# Fitting an antibody to the helices and loops of an ankyrin domain

A lone methionine, set in a loop among charged and aromatic neighbours, marked the site on the target, an ankyrin domain protein. The binder was an antibody Fv. All structures were computed, and every verdict on binding came from a predicted interface rather than a measurement.

Target sequence: MSRIQNNIKQGYTRDFIRAICNSDNDAVLEYLQNGVSATKEAMGTLPIIYAINHNNFGAILLLLKYGATLEKDYLEYGVKSNKEALEFLTILLK

Starting Fv: VH: QVQLQQSGPRLVRPSQTLSLTCAISGDSVRNINKAWSWIRQSPSRGLEWLGRTWLVSTVSNYYAVSVKSRITVNPDTSRNQFTLQLNSVTPEDTALYYCARGAWVSDPAWYFDYWGQGTLVTVSS VL: QSALTQPASVSGSPGQSITISCTGTSSEVEDLEDLSWYQQHPDKAPKVLLYDVSKRPSGVSSRFSGSKSGNTASLTISGLQAEDQADYHCSSLVENNRWVFGGGTKLTVL

A model of the two together, with the target as the first chain:
């Protein structure tokens, strides 16, 4: 049983979200490849919201590849005080 | 400064619906980095999380198993508030009811950072 | 019964250290995921003291510290003061996006 599969059985949401918050995008990709949901709420919100709030743009792109979506409300109600994330998302949503 | 101001009746009869409102100032119910919860407190059960609403492109709600068949929590974006409806109440629903904001923090961690003033609701004939 | 078990009461003298435990009693809470502690004075709403087991929000005294071992988390209050007399509640995440609270602990400062 791989470390990722064991983590999934032991409470994957924290380790997956921690990887996003710490910019460990190799681990983020490995979790996604092993079936961890890009769209299921975890630790109180969506994985992509954690990626946005930590300026982890690589994880934003990975999460989008695995089915996450970006919504206009993220720009207006989620990230407007985070200039770097706002610029990235504005370009991405063009 | 964030403030949560509660309103609603203090006495409800058994089998009726308990309805409470939590008005938000200093933040928006549409803030996607926050979720809006109802929590109650009684001497016999202590603090009891009941449910929450999170307004994203669609409304995302979660409820405690013990009340999920009877509870609804709704955002109201036009008034910047959220509500609790608890159907078919019994005397066991007598408690001090709080609304609370759950806040995302920089680590993958989450807690209730602002609370309403509390509303003591008695369920009695 | 709460899925998180706390002692009903603890007591200590000014200047001493005390510890309040919070134990997960079911498989849903034994990991104590996203464990937080709240202080509640009489007639007041709870106020967060610690989150993620041991992290302090801005403005919370370093006299409050937290740890976890196995299925038990601990809140330690050092340099006990009269103003610490309050109820203390732990809380943990259950099944993503649902929360439970412990039964609460009344701290008396003698």
């Amino acid at each position: 049983m791989s470390r990722i599969q064991n983590n999934i059985k032991q409470g994957y949401t924290r380790d997956f979200i921690r990887a996003i918050c710490n910019s460990d995008n190799d681990a983020v990709l490995e979790y996604l490849q092993n079936g961890v949901s890009a769209t299921k709420e975890a630790m109180g919100t969506l994985p992509i919201i954690y990626a946005i709030n930590h300026n982890n743009f690589g994880a934003i792109l990975l999460l989008l590849k695995y089915g996450a979506t970006l919504e206009k409300d993220y720009l207006e109600y989620g990230v407007k005080s985070n200039k770097e994330a706002l610029e990235f998302l504005t370009i991405l949503l063009k | 400064q964030v403030q949560l101001q509660q309103s609603g009746p203090r006495l409800v009869r058994p089998s009726q619906t308990l309805s409470l409102t939590c008005a938000i100032s200093g933040d928006s119910v549409r803030n996607i980095n926050k979720a809006w919860s109802w929590i109650r407190q009684s001497p016999s059960r202590g603090l009891e999380w009941l449910g929450r609403t999170w307004l994203v492109s669609t409304v995302s709600n979660y409820y405690a198993v013990s009340v999920k068949s009877r509870i609804t929590v709704n955002p109201d974006t036009s008034r910047n508030q959220f509500t609790l409806q608890l159907n078919s109440v019994t005397p066991e629903d007598t408690a001090l009811y709080y609304c609370a904001r759950g806040a995302w923090v920089s680590d993958p961690a989450w807690y209730f950072d602002y609370w309403g003033q509390g509303t003591l609701v008695t369920v009695s004939s | 019964q709460s899925a998180l078990t706390q002692p009903a009461s603890v007591s200590g003298s000014p200047g001493q250290s005390i510890t309040i435990s919070c134990t997960g009693t079911s498989s849903e809470v034994e990991d104590l995921e996203d464990l937080s502690w709240y202080q509640q004075h009489p007639d007041k709403a709870p106020k967060v003291l610690l989150y993620d087991v041991s992290k302090r929000p801005s403005g919370v005294s370093s006299r409050f510290s937290g740890s976890k071992s196995g299925n038990t988390a601990s809140l330690t209050i050092s340099g006990l003061q009269a103003e610490d007399q309050a109820d203390y509640h732990c809380s943990s995440l259950v099944e993503n996006n649902r929360w439970v609270f412990g039964g609460g602990t009344k701290l008396t400062v003698l």

Binder residues carry HC (heavy chain) or LC (light chain) and are numbered sequentially along each chain, not by an antibody scheme. Unprefixed residues belong to the target. Each round modified the baseline, the best design so far, and only improvements were carried forward.

## The charged residues and the Tyr77 helix

Round 1, HC Arg52→Asn/LC Asp52→Tyr, lowered predicted affinity. HC Arg52 had formed a salt bridge with Glu41, and LC Asp52 another with Arg14. Removing both charges plausibly caused the fall, but the variant could not be placed reliably, so its contacts remained unknown.

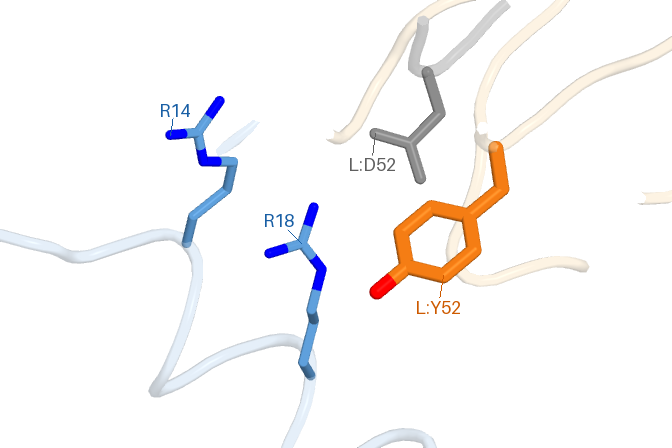
LC Asp52→Tyr near Arg14 and Arg18, with the old side chain gray, the new one orange and target residues blue. Throughout, dashed lines are the polar contacts of just the one model drawn; some don't hold up in repeat predictions, and the text doesn't count them.

With HC Asn33→Ser/HC Val105→Ile in round 2, predicted affinity held about level. The asparagine had hydrogen-bonded to Asn53 and the Gly78 backbone, whereas serine engaged Tyr77. HC position 105 stayed without lasting contact. The pose shifted, and a new salt bridge from LC Asp31 to Arg18 may have offset the losses.

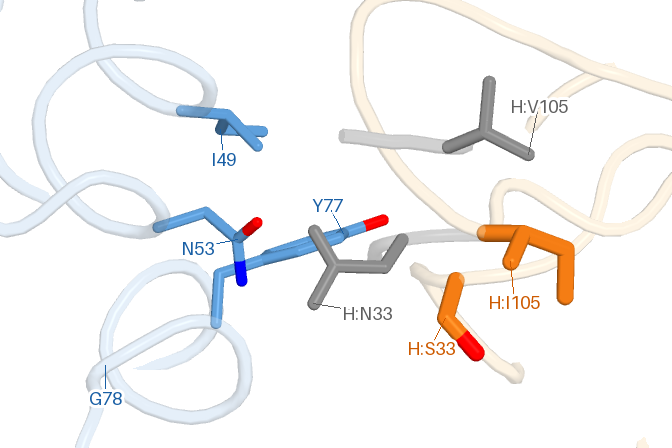
HC Asn33→Ser/HC Val105→Ile, with Asn53, Tyr77 and Gly78.

Round 3 combined HC Arg30→Lys/HC Asn33→Tyr/HC Ser106→Arg/HC Trp110→Tyr, leaving predicted affinity essentially unchanged. HC Lys30 lacked arginine's salt bridge to Asp73, HC Tyr110 left Gly44, and LC Asp52 released Arg14. In possible compensation, HC Tyr33 traded hydrogen bonds for packing against Ile49, Asn53 and Gly78, and HC Arg106 leaned on His54.

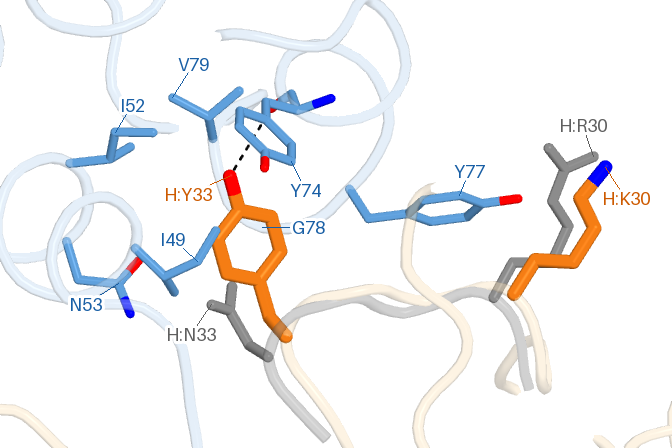
HC Asn33→Tyr/HC Arg30→Lys beside Ile49, Asn53, Tyr77 and Gly78.

## The Thr45 loop and its hydrophobic neighbours

After HC Trp54→Tyr/LC Val94→Thr in round 4, predicted affinity rose sharply, and this design became the baseline. In CDR-H2, tryptophan had rested against Glu41, Thr45 and Leu46. Tyrosine stayed against Glu41 and Thr45 and added a hydrogen bond to Thr45, while HC Val56 took over Leu46 and LC Glu33 paired with Arg18. The smaller, hydroxyl-bearing ring probably suited this partly polar loop, although LC Thr94, which grazed Arg14, could have contributed.

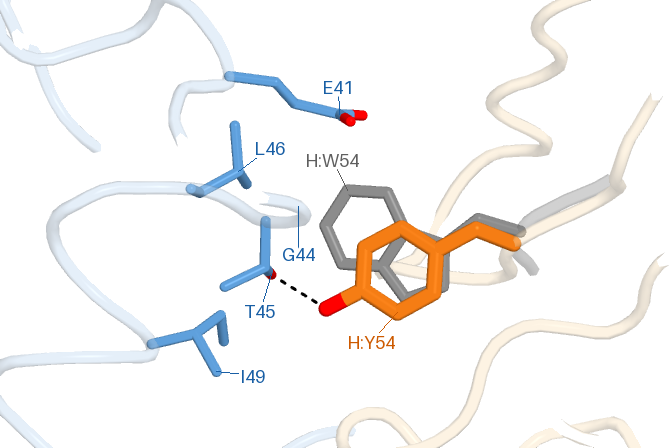
HC Trp54→Tyr beside Glu41, Thr45 and Leu46.

Round 5 introduced HC Arg30→Lys/HC Ile32→Leu/HC Val56→Ala/HC Trp110→Tyr, and predicted affinity fell steeply. HC Val56 had covered Leu46, Ile49 and Tyr74, a hydrophobic patch that alanine scarcely reached, and HC Leu32 also lost Ile49. The Asp73 salt bridge disappeared, as did the hydrogen bonds that HC Trp110 by now made to Tyr50 and the Met43 backbone. No single loss could be blamed.

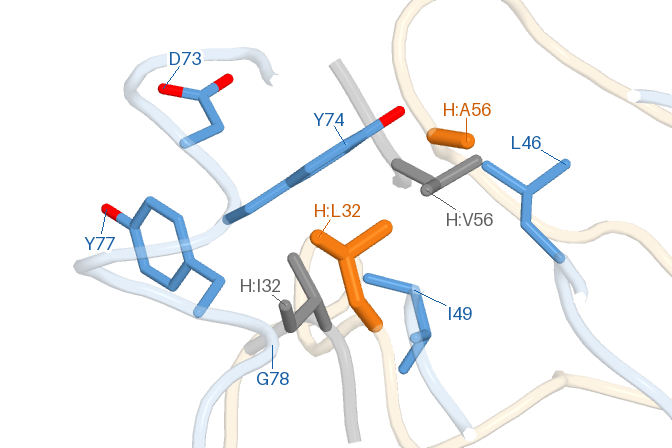
HC Ile32→Leu/HC Val56→Ala, with Leu46, Ile49 and Tyr74.

HC Arg30→Phe/HC Tyr54→Leu, in round 6, brought a large fall in predicted affinity. Phenylalanine lay against Tyr74 and Tyr77 but offered Asp73 no charge. Leucine still touched Thr45, without the hydrogen bond or the Glu41 contact. Nonpolar packing appeared a poor substitute for these polar interactions.

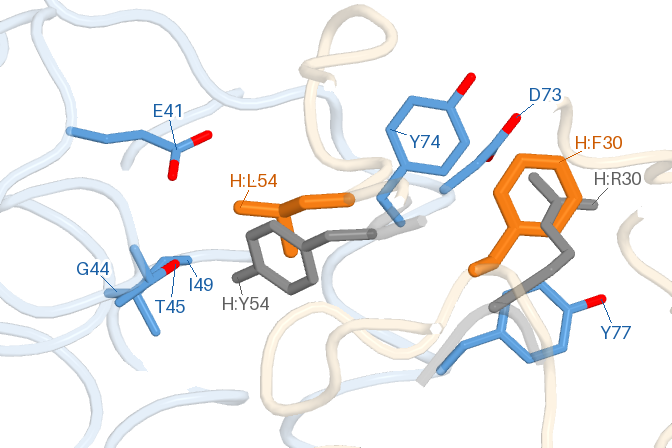
HC Tyr54→Leu/HC Arg30→Phe, with Glu41, Thr45, Asp73 and Tyr77.

## His54, the Met43 backbone and Asp73

Round 7, HC Ala35→Leu/HC Ser106→Leu, raised predicted affinity, and both replacements were kept. HC Leu106 preserved the backbone hydrogen bond to His54 and added packing against that residue. HC Leu35 only brushed Gly44, but HC Arg52 gained a hydrogen bond to the backbone there. Either larger side chain might have improved the fit.

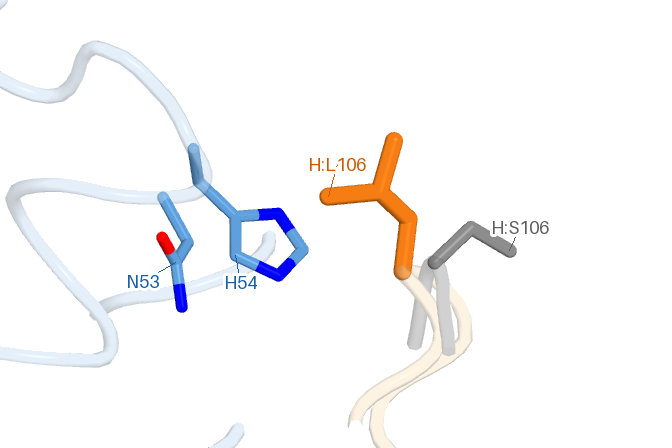
HC Ser106→Leu near Asn53 and His54.

Under HC Trp104→Pro/HC Trp110→Phe in round 8, predicted affinity fell. HC Trp104 had spanned Tyr50, Asn53 and His54, while HC Trp110 lay over Gly44 and Thr45 and hydrogen-bonded to Met43 and Tyr50. Neither replacement maintained contact, consistent with proline's short reach and phenylalanine's lack of a side-chain hydrogen-bond donor.

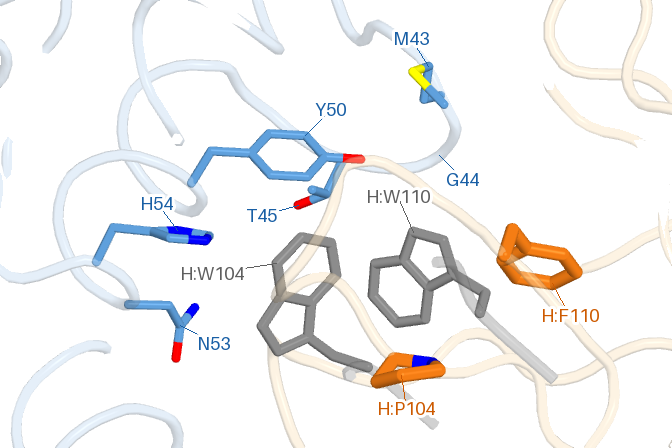
HC Trp110→Phe/HC Trp104→Pro, with Met43, Tyr50, Asn53 and His54.

Round 9 tried HC Ile32→Leu/HC Trp104→Pro/HC Trp110→Tyr/LC Asp34→Leu, and predicted affinity dropped. Here HC Tyr110 retained the bonds to Met43 and Tyr50, and LC Leu34 settled against Met43. Likelier costs were HC Pro104, again disengaged, and HC Leu32, which lost Gly78 and the backbone bond to Tyr77.

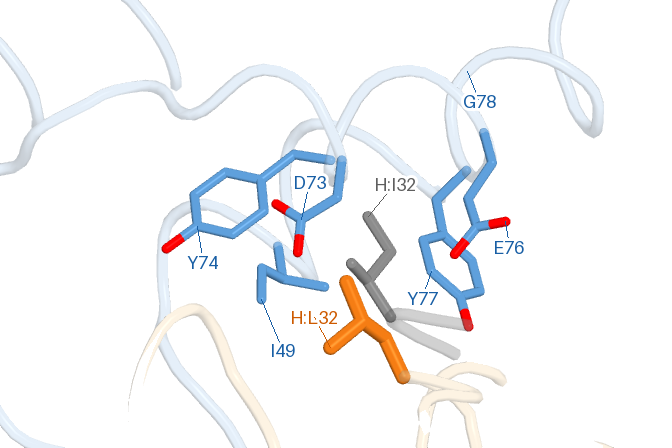
HC Ile32→Leu beside Tyr74, Tyr77 and Gly78.

In round 10, HC Arg30→Tyr/LC Asn97→Ser lowered predicted affinity. Tyrosine reduced the Asp73 salt bridge to a hydrogen bond. LC Asn97 had bonded to the backbone of Glu41, Met43 and Gly44, but serine merely skimmed Gly44, perhaps too short to stand in for the amide.

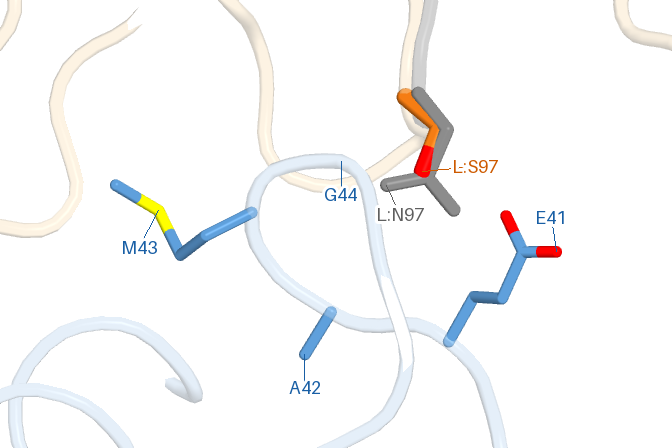
LC Asn97→Ser beside Glu41, Met43 and Gly44.

Round 11 made HC Arg30→Lys/HC Asn33→Phe/HC Leu106→Ser/LC Asp31→Glu, and predicted affinity declined. Lysine kept the Asp73 salt bridge this time, pointing to other causes. HC Phe33 exchanged hydrogen bonds for packing, HC Ser106 let go of His54, and LC Glu31 lacked aspartate's salt bridge to Arg14.

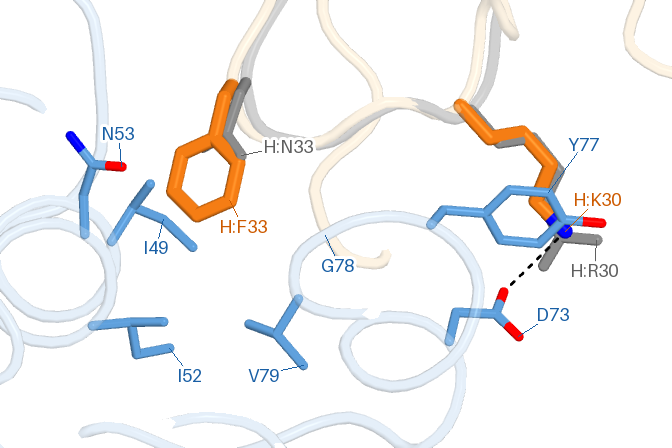
HC Asn33→Phe/HC Arg30→Lys, with Asn53, Asp73, Tyr77 and Gly78.

With HC Leu106→Glu/HC Asp107→Gly/LC Glu30→Gly/LC Leu35→Val in round 12, predicted affinity rose, and all four entered the baseline. The backbone bond to His54 passed from HC position 106 to HC Gly107, HC Pro108 moved from Tyr50 to Met43, and LC Asp31 switched from Arg14 to Arg18. The other new residues made little or no contact. Glycine may have let CDR-H3 settle differently, but these exchanges did not clearly explain the gain.

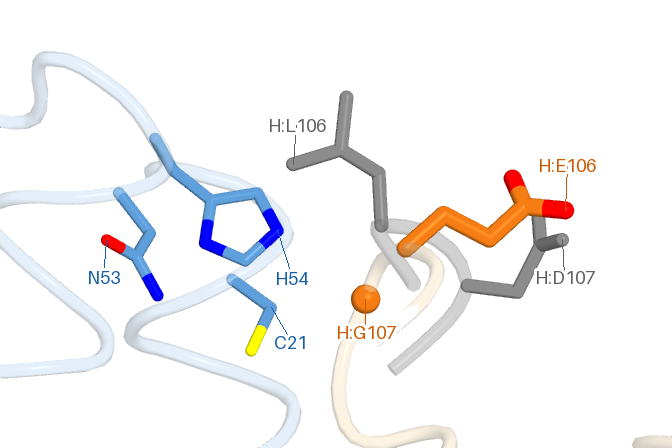
HC Leu106→Glu/HC Asp107→Gly near Cys21, Asn53 and His54.

## The surface around Ile49 and Asn53

Round 13, HC Tyr54→Trp/HC Trp104→Pro, produced a fall in predicted affinity. HC Trp54 reached Leu46 and Ile49 but lost the Thr45 hydrogen bond, and HC Val56 lost those same hydrophobic partners, suggesting crowding by the larger ring. Proline gave up His54 and hardly reached Asn53.

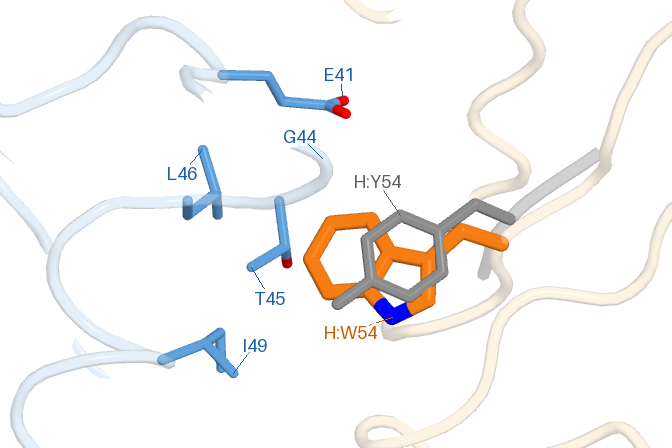
HC Tyr54→Trp beside Thr45, Leu46 and Ile49.

After HC Ile32→Leu/HC Tyr54→Trp/HC Ala103→Ser/HC Trp110→Phe in round 14, predicted affinity fell sharply. HC Trp54 again took Leu46 and Ile49 from HC Val56 without hydrogen-bonding to Thr45. HC Phe110 stayed on the loop but lacked the bonds to Met43 and Tyr50, and HC Leu32 lost Ile49. These losses probably accumulated, while HC Ser103 remained outside the interface.

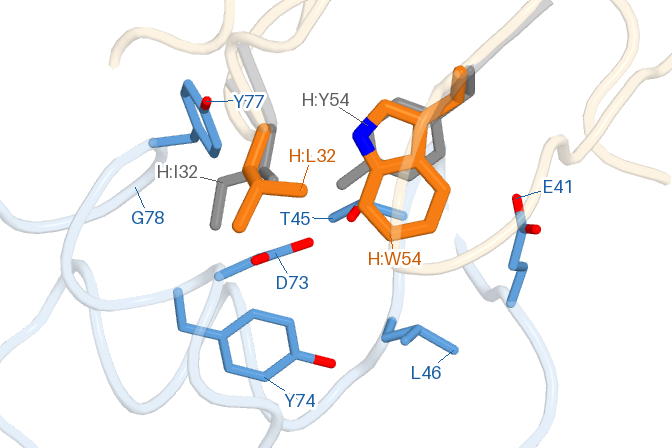
HC Ile32→Leu/HC Tyr54→Trp, with Thr45, Leu46, Tyr74 and Tyr77.

Round 15 brought HC Asn31→Tyr/HC Leu35→Gln/HC Trp104→Gln/LC Glu95→Asp, and predicted affinity went down. HC Tyr31 met Tyr77, and the glutamines hydrogen-bonded to the Gly44 backbone and Asn53, respectively. Losses apparently outweighed these gains: HC Gln104 missed His54, HC Arg30 lost its Asp73 salt bridge, and the shorter LC Asp95 kept its charge pairing with Arg14 but no longer nestled against Tyr12 and Arg14.

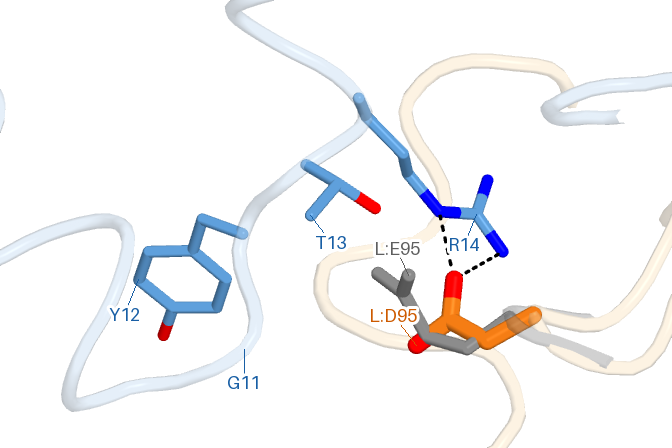
LC Glu95→Asp near Tyr12 and Arg14.

In round 16, HC Tyr54→Asp/HC Val56→Ile/HC Ser57→Thr/HC Trp104→Pro lowered predicted affinity greatly. Aspartate made no lasting contact, possibly repelled by Glu41. Isoleucine retained only Leu46 of the hydrophobic patch, threonine lost Glu71, and proline again left His54.

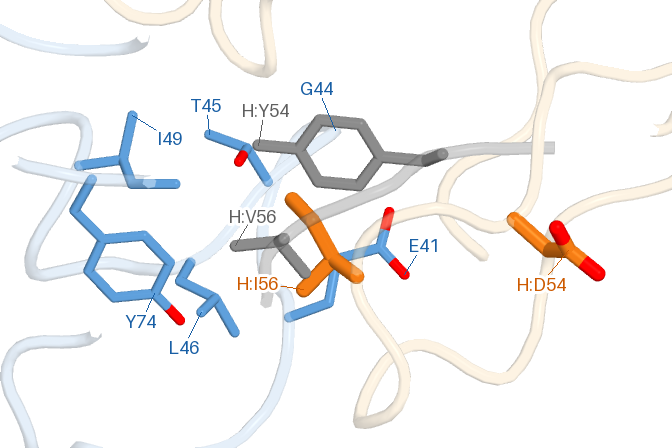
HC Val56→Ile/HC Tyr54→Asp, with Glu41, Leu46, Ile49 and Tyr74.

## The interface as a whole

The round 12 design was the best overall, with predicted affinity far above the start. It carried HC Ala35→Leu/HC Trp54→Tyr/HC Ser106→Glu/HC Asp107→Gly and LC Glu30→Gly/LC Leu35→Val/LC Val94→Thr.

Final Fv: VH: QVQLQQSGPRLVRPSQTLSLTCAISGDSVRNINKLWSWIRQSPSRGLEWLGRTYLVSTVSNYYAVSVKSRITVNPDTSRNQFTLQLNSVTPEDTALYYCARGAWVEGPAWYFDYWGQGTLVTVSS VL: QSALTQPASVSGSPGQSITISCTGTSSEVGDLEDVSWYQQHPDKAPKVLLYDVSKRPSGVSSRFSGSKSGNTASLTISGLQAEDQADYHCSSLTENNRWVFGGGTKLTVL

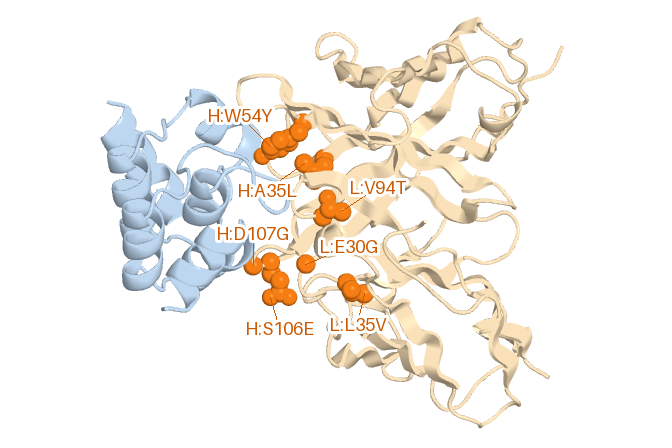
The final complex, with the target pale blue, the binder pale orange and side chains that differ from the start as orange spheres.

Along the target's Glu41 to Thr45 loop, the predictions favored side chains able to hydrogen-bond: aromatic HC Tyr54 and HC Trp110, cationic HC Arg52 and the amide of LC Asn97. The patch around Ile49 and Tyr74 suited the compact, branched HC Ile32 and HC Val56. Asn53 and His54 were served by HC Asn33, the broad ring of HC Trp104 and the CDR-H3 backbone. Complementary charges completed the site, with HC Arg30 facing Asp73 and acidic LC residues 31, 34 and 95 facing Arg14 and Arg18.

The predictions disfavored tryptophan, leucine or aspartate at HC 54, proline at HC 104, phenylalanine at HC 110, leucine at HC 32, a resized HC 56 and an uncharged HC 30. Because replacements always came in groups, each of these preferences remained an inference.